# Fitting a nanobody to a chagasin-domain protein

The surface we are looking at is mostly beta strand, with loops at its edges and a mix of hydrophobic, polar and acidic side chains. It belongs to a proteinase inhibitor I42 chagasin domain-containing protein from unclassified Spirochaetota, possibly as one domain of it. Our binder is a nanobody that covers this surface with its CDR loops. Every structure and binding effect here is inferred by computation, not observed.

The target: MEKTDAIQLKGMTNVTAAIGDEFVYSGVVHGSVGFTMSYQFDGDPAIEMTGETLEYFHPEKMKAGMKGADEATLTWKFKAVAAGKVTVHFIKEYRFKEESRETIKIIVK

The starting nanobody: DVQLVESGGGLVQAGGSLRVSCAASGRTYSIAYMGWFRQAPGKEREFVAAISLNGDSTYYADSVKGRFTISRDSAKNTVYLQMNSLKPEDTAVYYCAASHRYALYAYDNERFYEYWGQGTQVTVSS

Computed backbone of the complex, before any changes:
Amino acid sequence: MEKTDAIQLKGMTNVTAAIGDEFVYSGVVHGSVGFTMSYQFDGDPAIEMTGETLEYFHPEKMKAGMKGADEATLTWKFKAVAAGKVTVHFIKEYRFKEESRETIKIIVK
Amino acid sequence: DVQLVESGGGLVQAGGSLRVSCAASGRTYSIAYMGWFRQAPGKEREFVAAISLNGDSTYYADSVKGRFTISRDSAKNTVYLQMNSLKPEDTAVYYCAASHRYALYAYDNERFYEYWGQGTQVTVSS
Repeated sequence: MEKTDAIQLKGMTNVTAAIGDEFVYSGVVHGSVGFTMSYQFDGDPAIEMTGETLEYFHPEKMKAGMKGADEATLTWKFKAVAAGKVTVHFIKEYRFKEESRETIKIIVK
Repeated sequence: DVQLVESGGGLVQAGGSLRVSCAASGRTYSIAYMGWFRQAPGKEREFVAAISLNGDSTYYADSVKGRFTISRDSAKNTVYLQMNSLKPEDTAVYYCAASHRYALYAYDNERFYEYWGQGTQVTVSS
């Protein structure tokens, strides 16, 4: 793993951070077949989303218009902007029905 | 826990303009999307426009692109839909909607939105 300032949220349950700290969360999505990912905040206004990237597994097939070629890694970046307690839910869905979620409690000091 | 109140609907001549507003109250910090849908009599409710929490991204149905503009105020609790070059087919009840959830490319699906206003009537006469 490349050394970064960002905290990798995947697999965590509790995180303590400082104002200015950055976070990332990534998951695989395949929108054409209905596999998507969502997130939701609960609690204090302690973090904000600052970036979103989509990296296709096969960008050449996407450019060629191949059906179903849109499998990708979706990455969200967040930043701690205020002290407080916030819970983030990352939700995996199939055709807008929840299949699983990962819940992470973040304390920003 | 979120309440949405629309205002600004009315009667306008074709080619005219109208601005509708939606004020959100309650647990507004965690709102990820706000948007507008509309429903004409006898038709299904359809997507009009949406704006993301960060204010950088706006989305429009093809039928309104270039004519309608969605925006937020600096407090980010009120969303506006500026409707220009109005046509009789724009006649509908306009509903404000909001979701705490954020998902890529889900902005035009009404099932994604958790909270809905009561609607405001827009009538465009020819």

We number each chain sequentially, without an antibody scheme. Mutations are always in the binder, and each round is made on the running best and compared with it.

## Round 1

Should the binder carry R101→K, Y102→R and Y105→D, all in CDR3, its predicted affinity will fall sharply. Binder Y102 packs against the target's Y39, M49, E52 and W76 and hydrogen-bonds to E52. Arginine makes a salt bridge to E52 but loses W76. Lysine keeps the bridge to target E93 while leaving Q40, and aspartate gives up a faint contact. Charge pairing apparently cannot replace the lost packing.

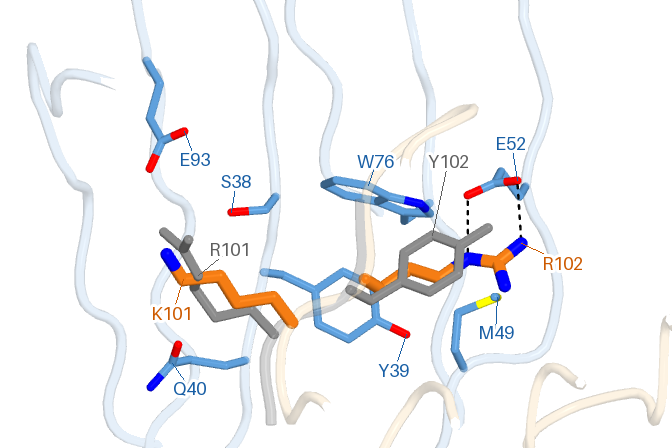
Y102→R and R101→K near target Y39, E52, W76 and E93, with old side chains gray, new ones orange and target residues blue. Only one of the repeated predictions is pictured each time, with dashes for its possible hydrogen bonds; only those that persist from model to model count as bonds in the text.

## Round 2

Y102→G with A103→K greatly weakens predicted binding. Glycine keeps the backbone hydrogen bond to target Y39 but loses every side-chain contact. Lysine adds packing on target T36 and a salt bridge to E93, which probably cannot make up for the missing ring.

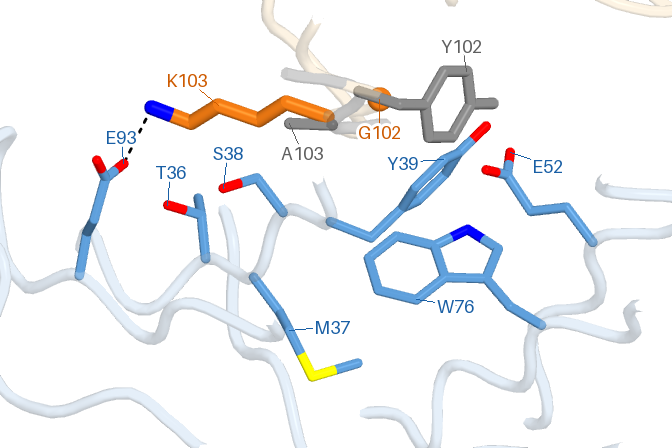
Y102→G and A103→K near target T36, Y39, W76 and E93.

## Round 3

The short version for Y29→F in CDR1 with Y102→L: likely much worse binding. Binder Y29 lies against the target's F41, D44 and P45 and hydrogen-bonds to the I47 backbone. Both mutations remove a hydroxyl, but the variant cannot be placed reliably, so we cannot say which contacts fail.

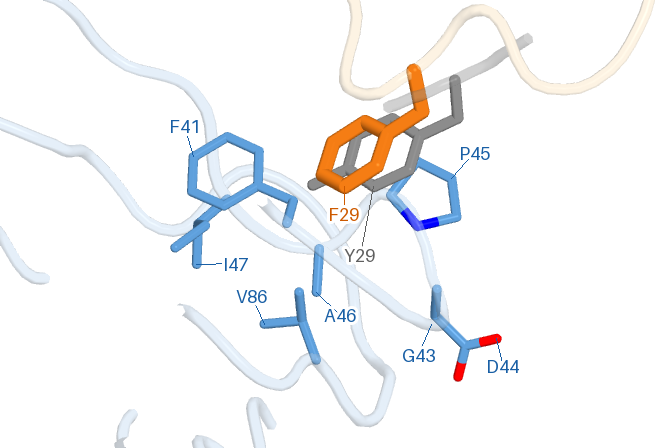
Y29→F near target F41, P45 and I47.

## Round 4

R27→Y in CDR1 with Y105→W likely leaves complex formation about the same. Position 27 trades a salt bridge with target D42 for a hydrogen bond to the G43 backbone. Tryptophan spreads over target V29, G31, T36 and L54, where tyrosine only grazed the surface. Gains and losses may cancel, and we keep the starting design.

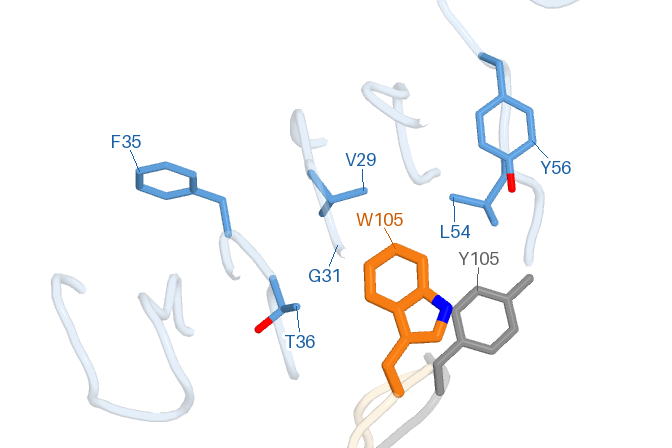
Y105→W near target V29, G31, T36 and L54.

## Round 5

With Y102→M and N109→I in CDR3, predicted binding suffers badly. Methionine is hydrophobic but lacks tyrosine's ring and hydroxyl, and isoleucine replaces an asparagine resting on target F96. No dependable binding geometry emerges to explain the drop.

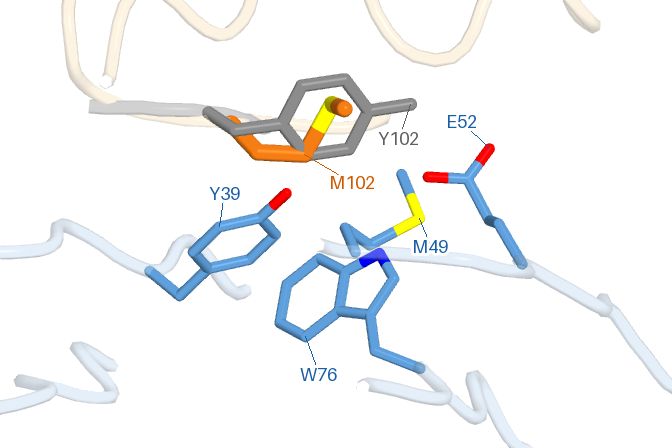
Y102→M near target Y39, M49, E52 and W76.

## Round 6

Should the binder carry R27→L and Y29→F, its expected affinity will drop steeply. CDR1 gives up the groups that bond to target D42 and I47. That may loosen the loop, though the variant's position is too uncertain to tell.

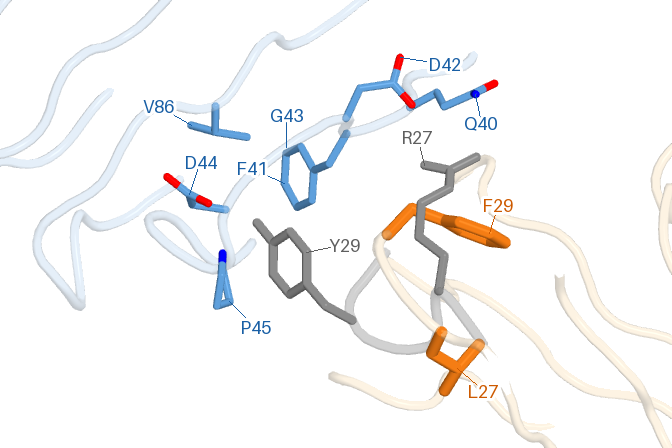
Y29→F and R27→L near target F41, D42 and P45, with the variant laid onto the earlier pose.

## Round 7

Together, Y29→K, R101→F and N109→Q severely weaken modelled binding. Lysine removes the ring beside target P45, phenylalanine cannot form a salt bridge with E93, and glutamine lengthens the side chain at F96. Without a trustworthy complex, we cannot separate their effects.

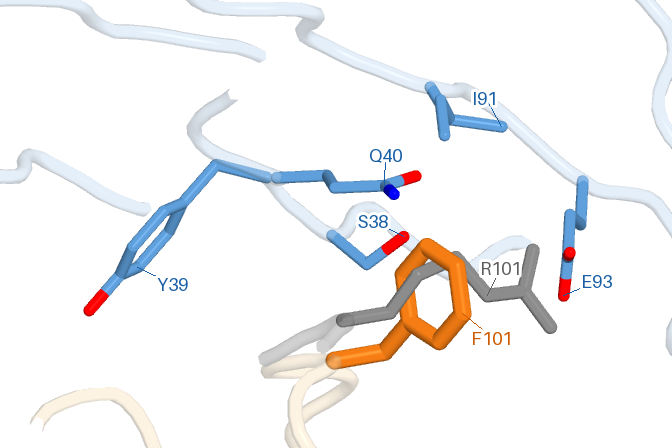
R101→F near target Q40, I91 and E93.

## Round 8

The short version for G55→L in CDR2 with Y105→F: likely better binding. Glycine has no lasting contact, whereas leucine reaches the target's M49 and T50. Phenylalanine settles against target L54, which tyrosine only brushed. Both plausibly bury more hydrophobic surface, and both enter the running best.

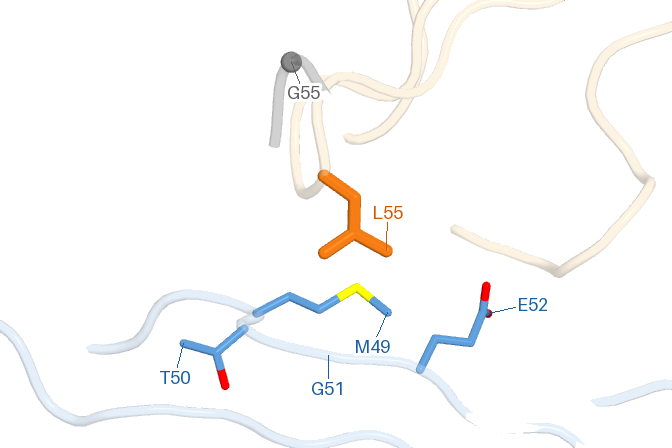
G55→L near target M49 and T50, with the old binder laid onto the new pose.

## Round 9

S30→G in CDR1 with Y102→L likely disfavors complex formation strongly. Glycine nearly loses serine's contact with target F41. Leucine holds on to target Y39 but no longer meets M49, E52 or W76, suggesting that it fills this site poorly.

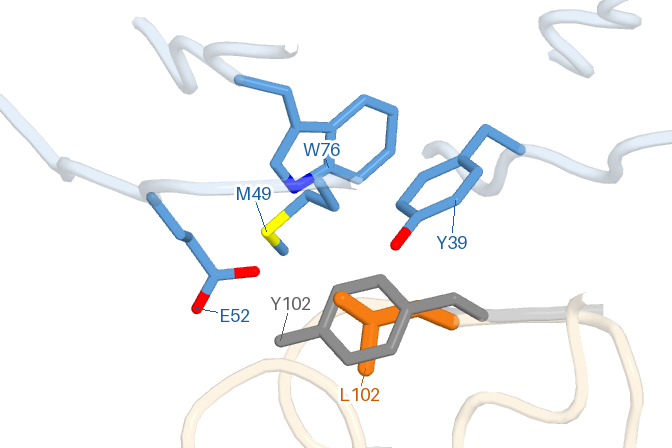
Y102→L near target Y39, M49, E52 and W76.

## Round 10

With Y29→E, N54→Y in CDR2 and N109→G, computed binding suffers heavily. Glutamate abandons tyrosine's contacts, perhaps repelled by the target's acidic D42 and D44, and binder S30 leaves F41. The new Y54 packs on target Y39 but loses asparagine's hydrogen bond there and its contact with M49. Position 109 only skims target F96 either way.

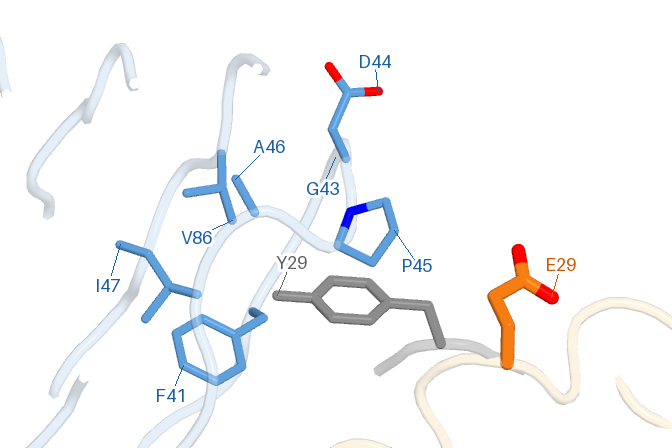
Y29→E near target F41, D44, P45 and I47.

## Round 11

Should the binder carry Y29→F, S30→N and L55→F, its predicted affinity will fall. Binder F29 lies on target G43, D44 and P45, without the F41 contact or the bond to I47. N30 still meets target F41, and F55 extends to G51. The changes at 29 are a plausible cost, but are not tested alone.

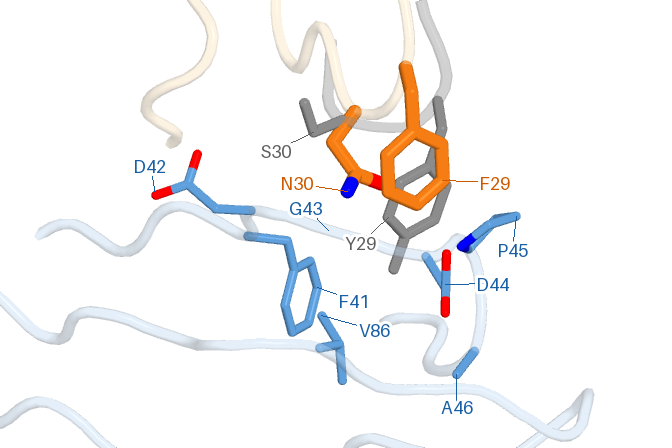
Y29→F and S30→N near target F41, G43, D44 and P45.

## Round 12

The combination of R27→Y, L55→Y and A103→V weakens predicted binding. Position 27 again swaps target D42 for G43, and valine stays on S38. Binder Y55 even adds hydrogen bonds to the backbone of target T50, G51 and E52. The contacts do not readily explain this loss.

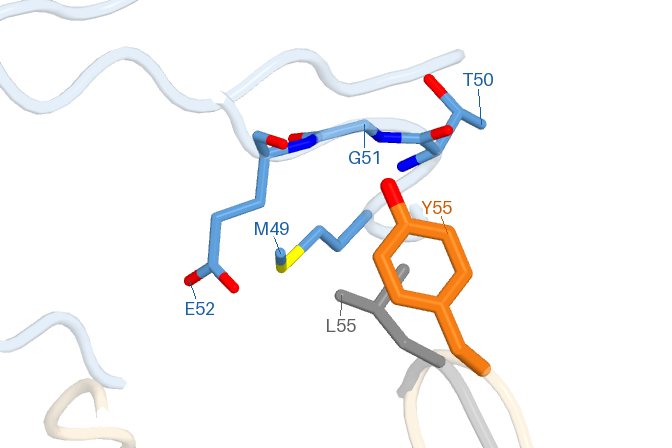
L55→Y near target M49, T50, G51 and E52.

## Round 13

The short version for R101→P with Y102→L: likely far worse binding. Proline removes the charge that pairs with target E93, and constrains the backbone just where binder residue 102 bonds to Y39. Leucine removes the ring as well. These are only possible causes, since no reliable pose is found.

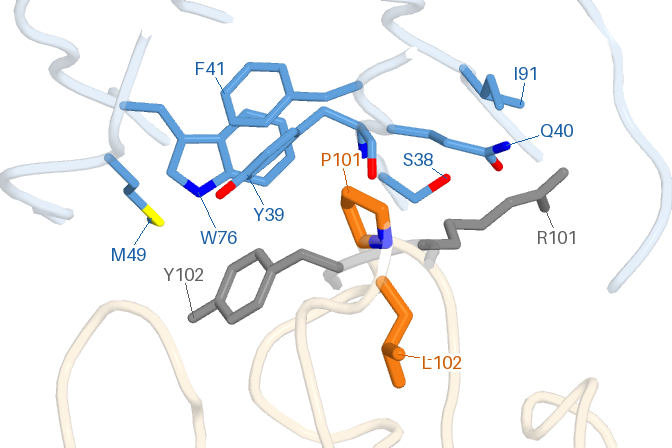
Y102→L and R101→P near target S38, Y39 and W76, with the variant laid onto the earlier pose.

## Round 14

N54→P with H100→T in CDR3 likely favors complex formation. Proline gives up the hydrogen bond to target Y39 but stays on M49, and may stiffen CDR2. Threonine hydrogen-bonds to target Q40, where histidine only packed. Binder S30 also shifts from packing on target F41 to bonding with its backbone. We carry both mutations forward.

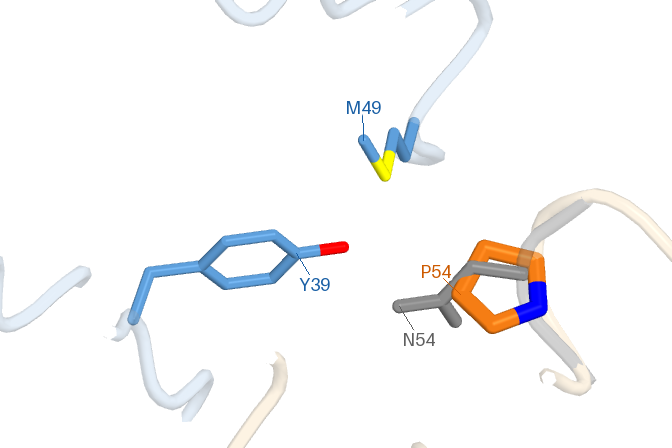
N54→P near target Y39 and M49.

## Round 15

With Y102→L and A103→S, predicted binding suffers greatly. Serine stays on target S38, and binder F105 gains V29, G31 and T36. This time leucine reaches target Y39, M49 and W76, yet it misses E52 altogether. Hydrophobic contact alone seems insufficient here.

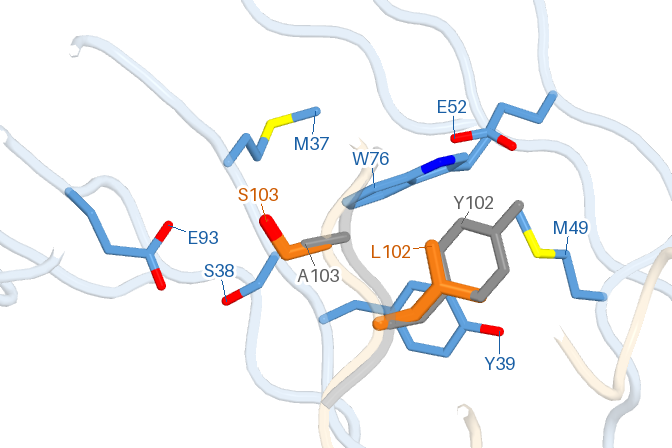
Y102→L and A103→S near target S38, Y39, E52 and W76.

## Round 16

Should the binder carry A32→E in CDR1, S57→D in CDR2 and A103→S, its predicted affinity will rise. Glutamate packs against target Y39 and hydrogen-bonds to it, where alanine had no steady contact. Binder F105 again gains target V29, G31 and T36.

There are apparent costs. D57, replacing a serine without steady contacts, sits near the like-charged target E52. S103 only grazes target M37 and S38, and binder Y29 retains just P45. E32 is a plausible source of the gain, but all three mutations enter the running best together. Since serine is tolerated here, Y102→L probably caused the previous round's drop.

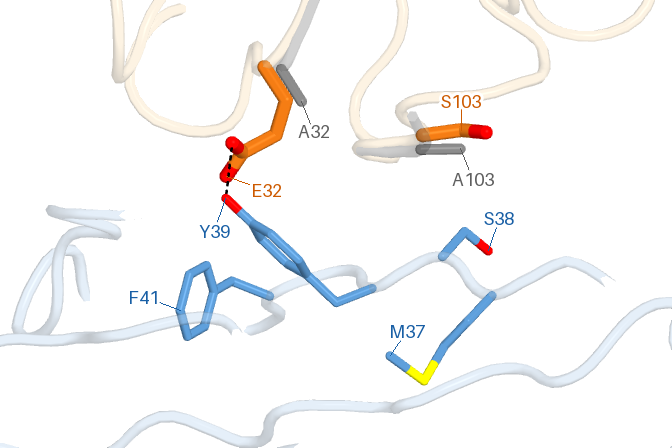
A103→S and A32→E near target M37, S38 and Y39.

## Round 17

R101→A with A106→E in CDR3 weakens predicted binding. Alanine at 101 touches target Q40 but loses the salt bridge to E93, although it also removes a like-charge approach to the target's own R101. E106 stays on target F96 while bringing negative charge near E93. Trading attraction for repulsion at E93 probably explains the loss.

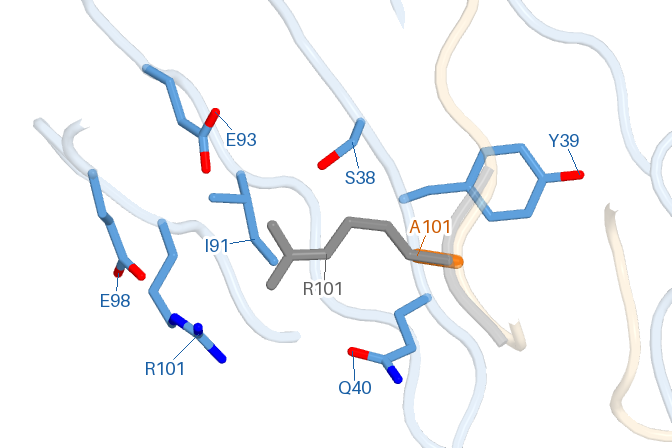
R101→A near target Q40, E93 and R101.

## What this target wants

The best design overall comes from round 16. It carries A32→E, N54→P, G55→L, S57→D, H100→T, A103→S and Y105→F. Its interface is confidently modelled, and its predicted binding is far better than the start's.

Its sequence: DVQLVESGGGLVQAGGSLRVSCAASGRTYSIEYMGWFRQAPGKEREFVAAISLPLDDTYYADSVKGRFTISRDSAKNTVYLQMNSLKPEDTAVYYCAASTRYSLFAYDNERFYEYWGQGTQVTVSS

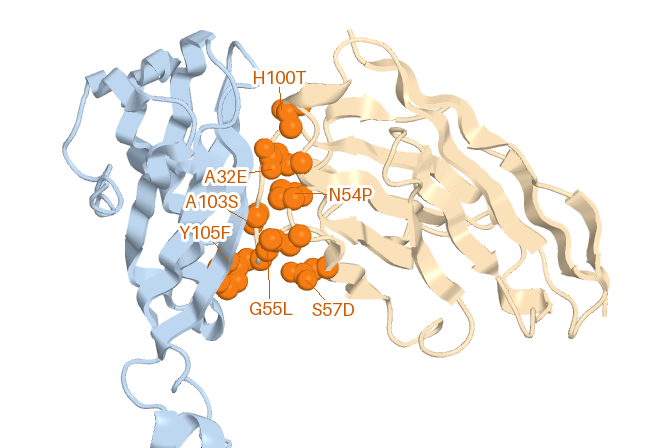
The final complex, with the target pale blue, the binder pale orange and side chains that differ from the start as orange spheres.

Mutations always come in groups here, so lessons about single positions are inferences. Above all, the predictions favor tyrosine at binder position 102, with its ring among the target's Y39, M49 and W76 and a hydrogen bond to E52. Beside it they favor arginine at 101 for target E93, and a small polar threonine at 100 for Q40.

Around that core, they favor compact hydrophobic residues at binder 54 and 55 over target M49, phenylalanine at 105 over V29, G31 and T36, and a hydrogen-bonding glutamate at 32 for Y39. Binder L104 completes the interface on target E52 and L54, though it is never varied.

The predictions argue against replacing binder Y102 or Y29, since every variant that does so fares worse, even though Y29 ends up touching only target P45. More tentatively, they discourage aromatic rings at binder 55 and added negative charge near target E93.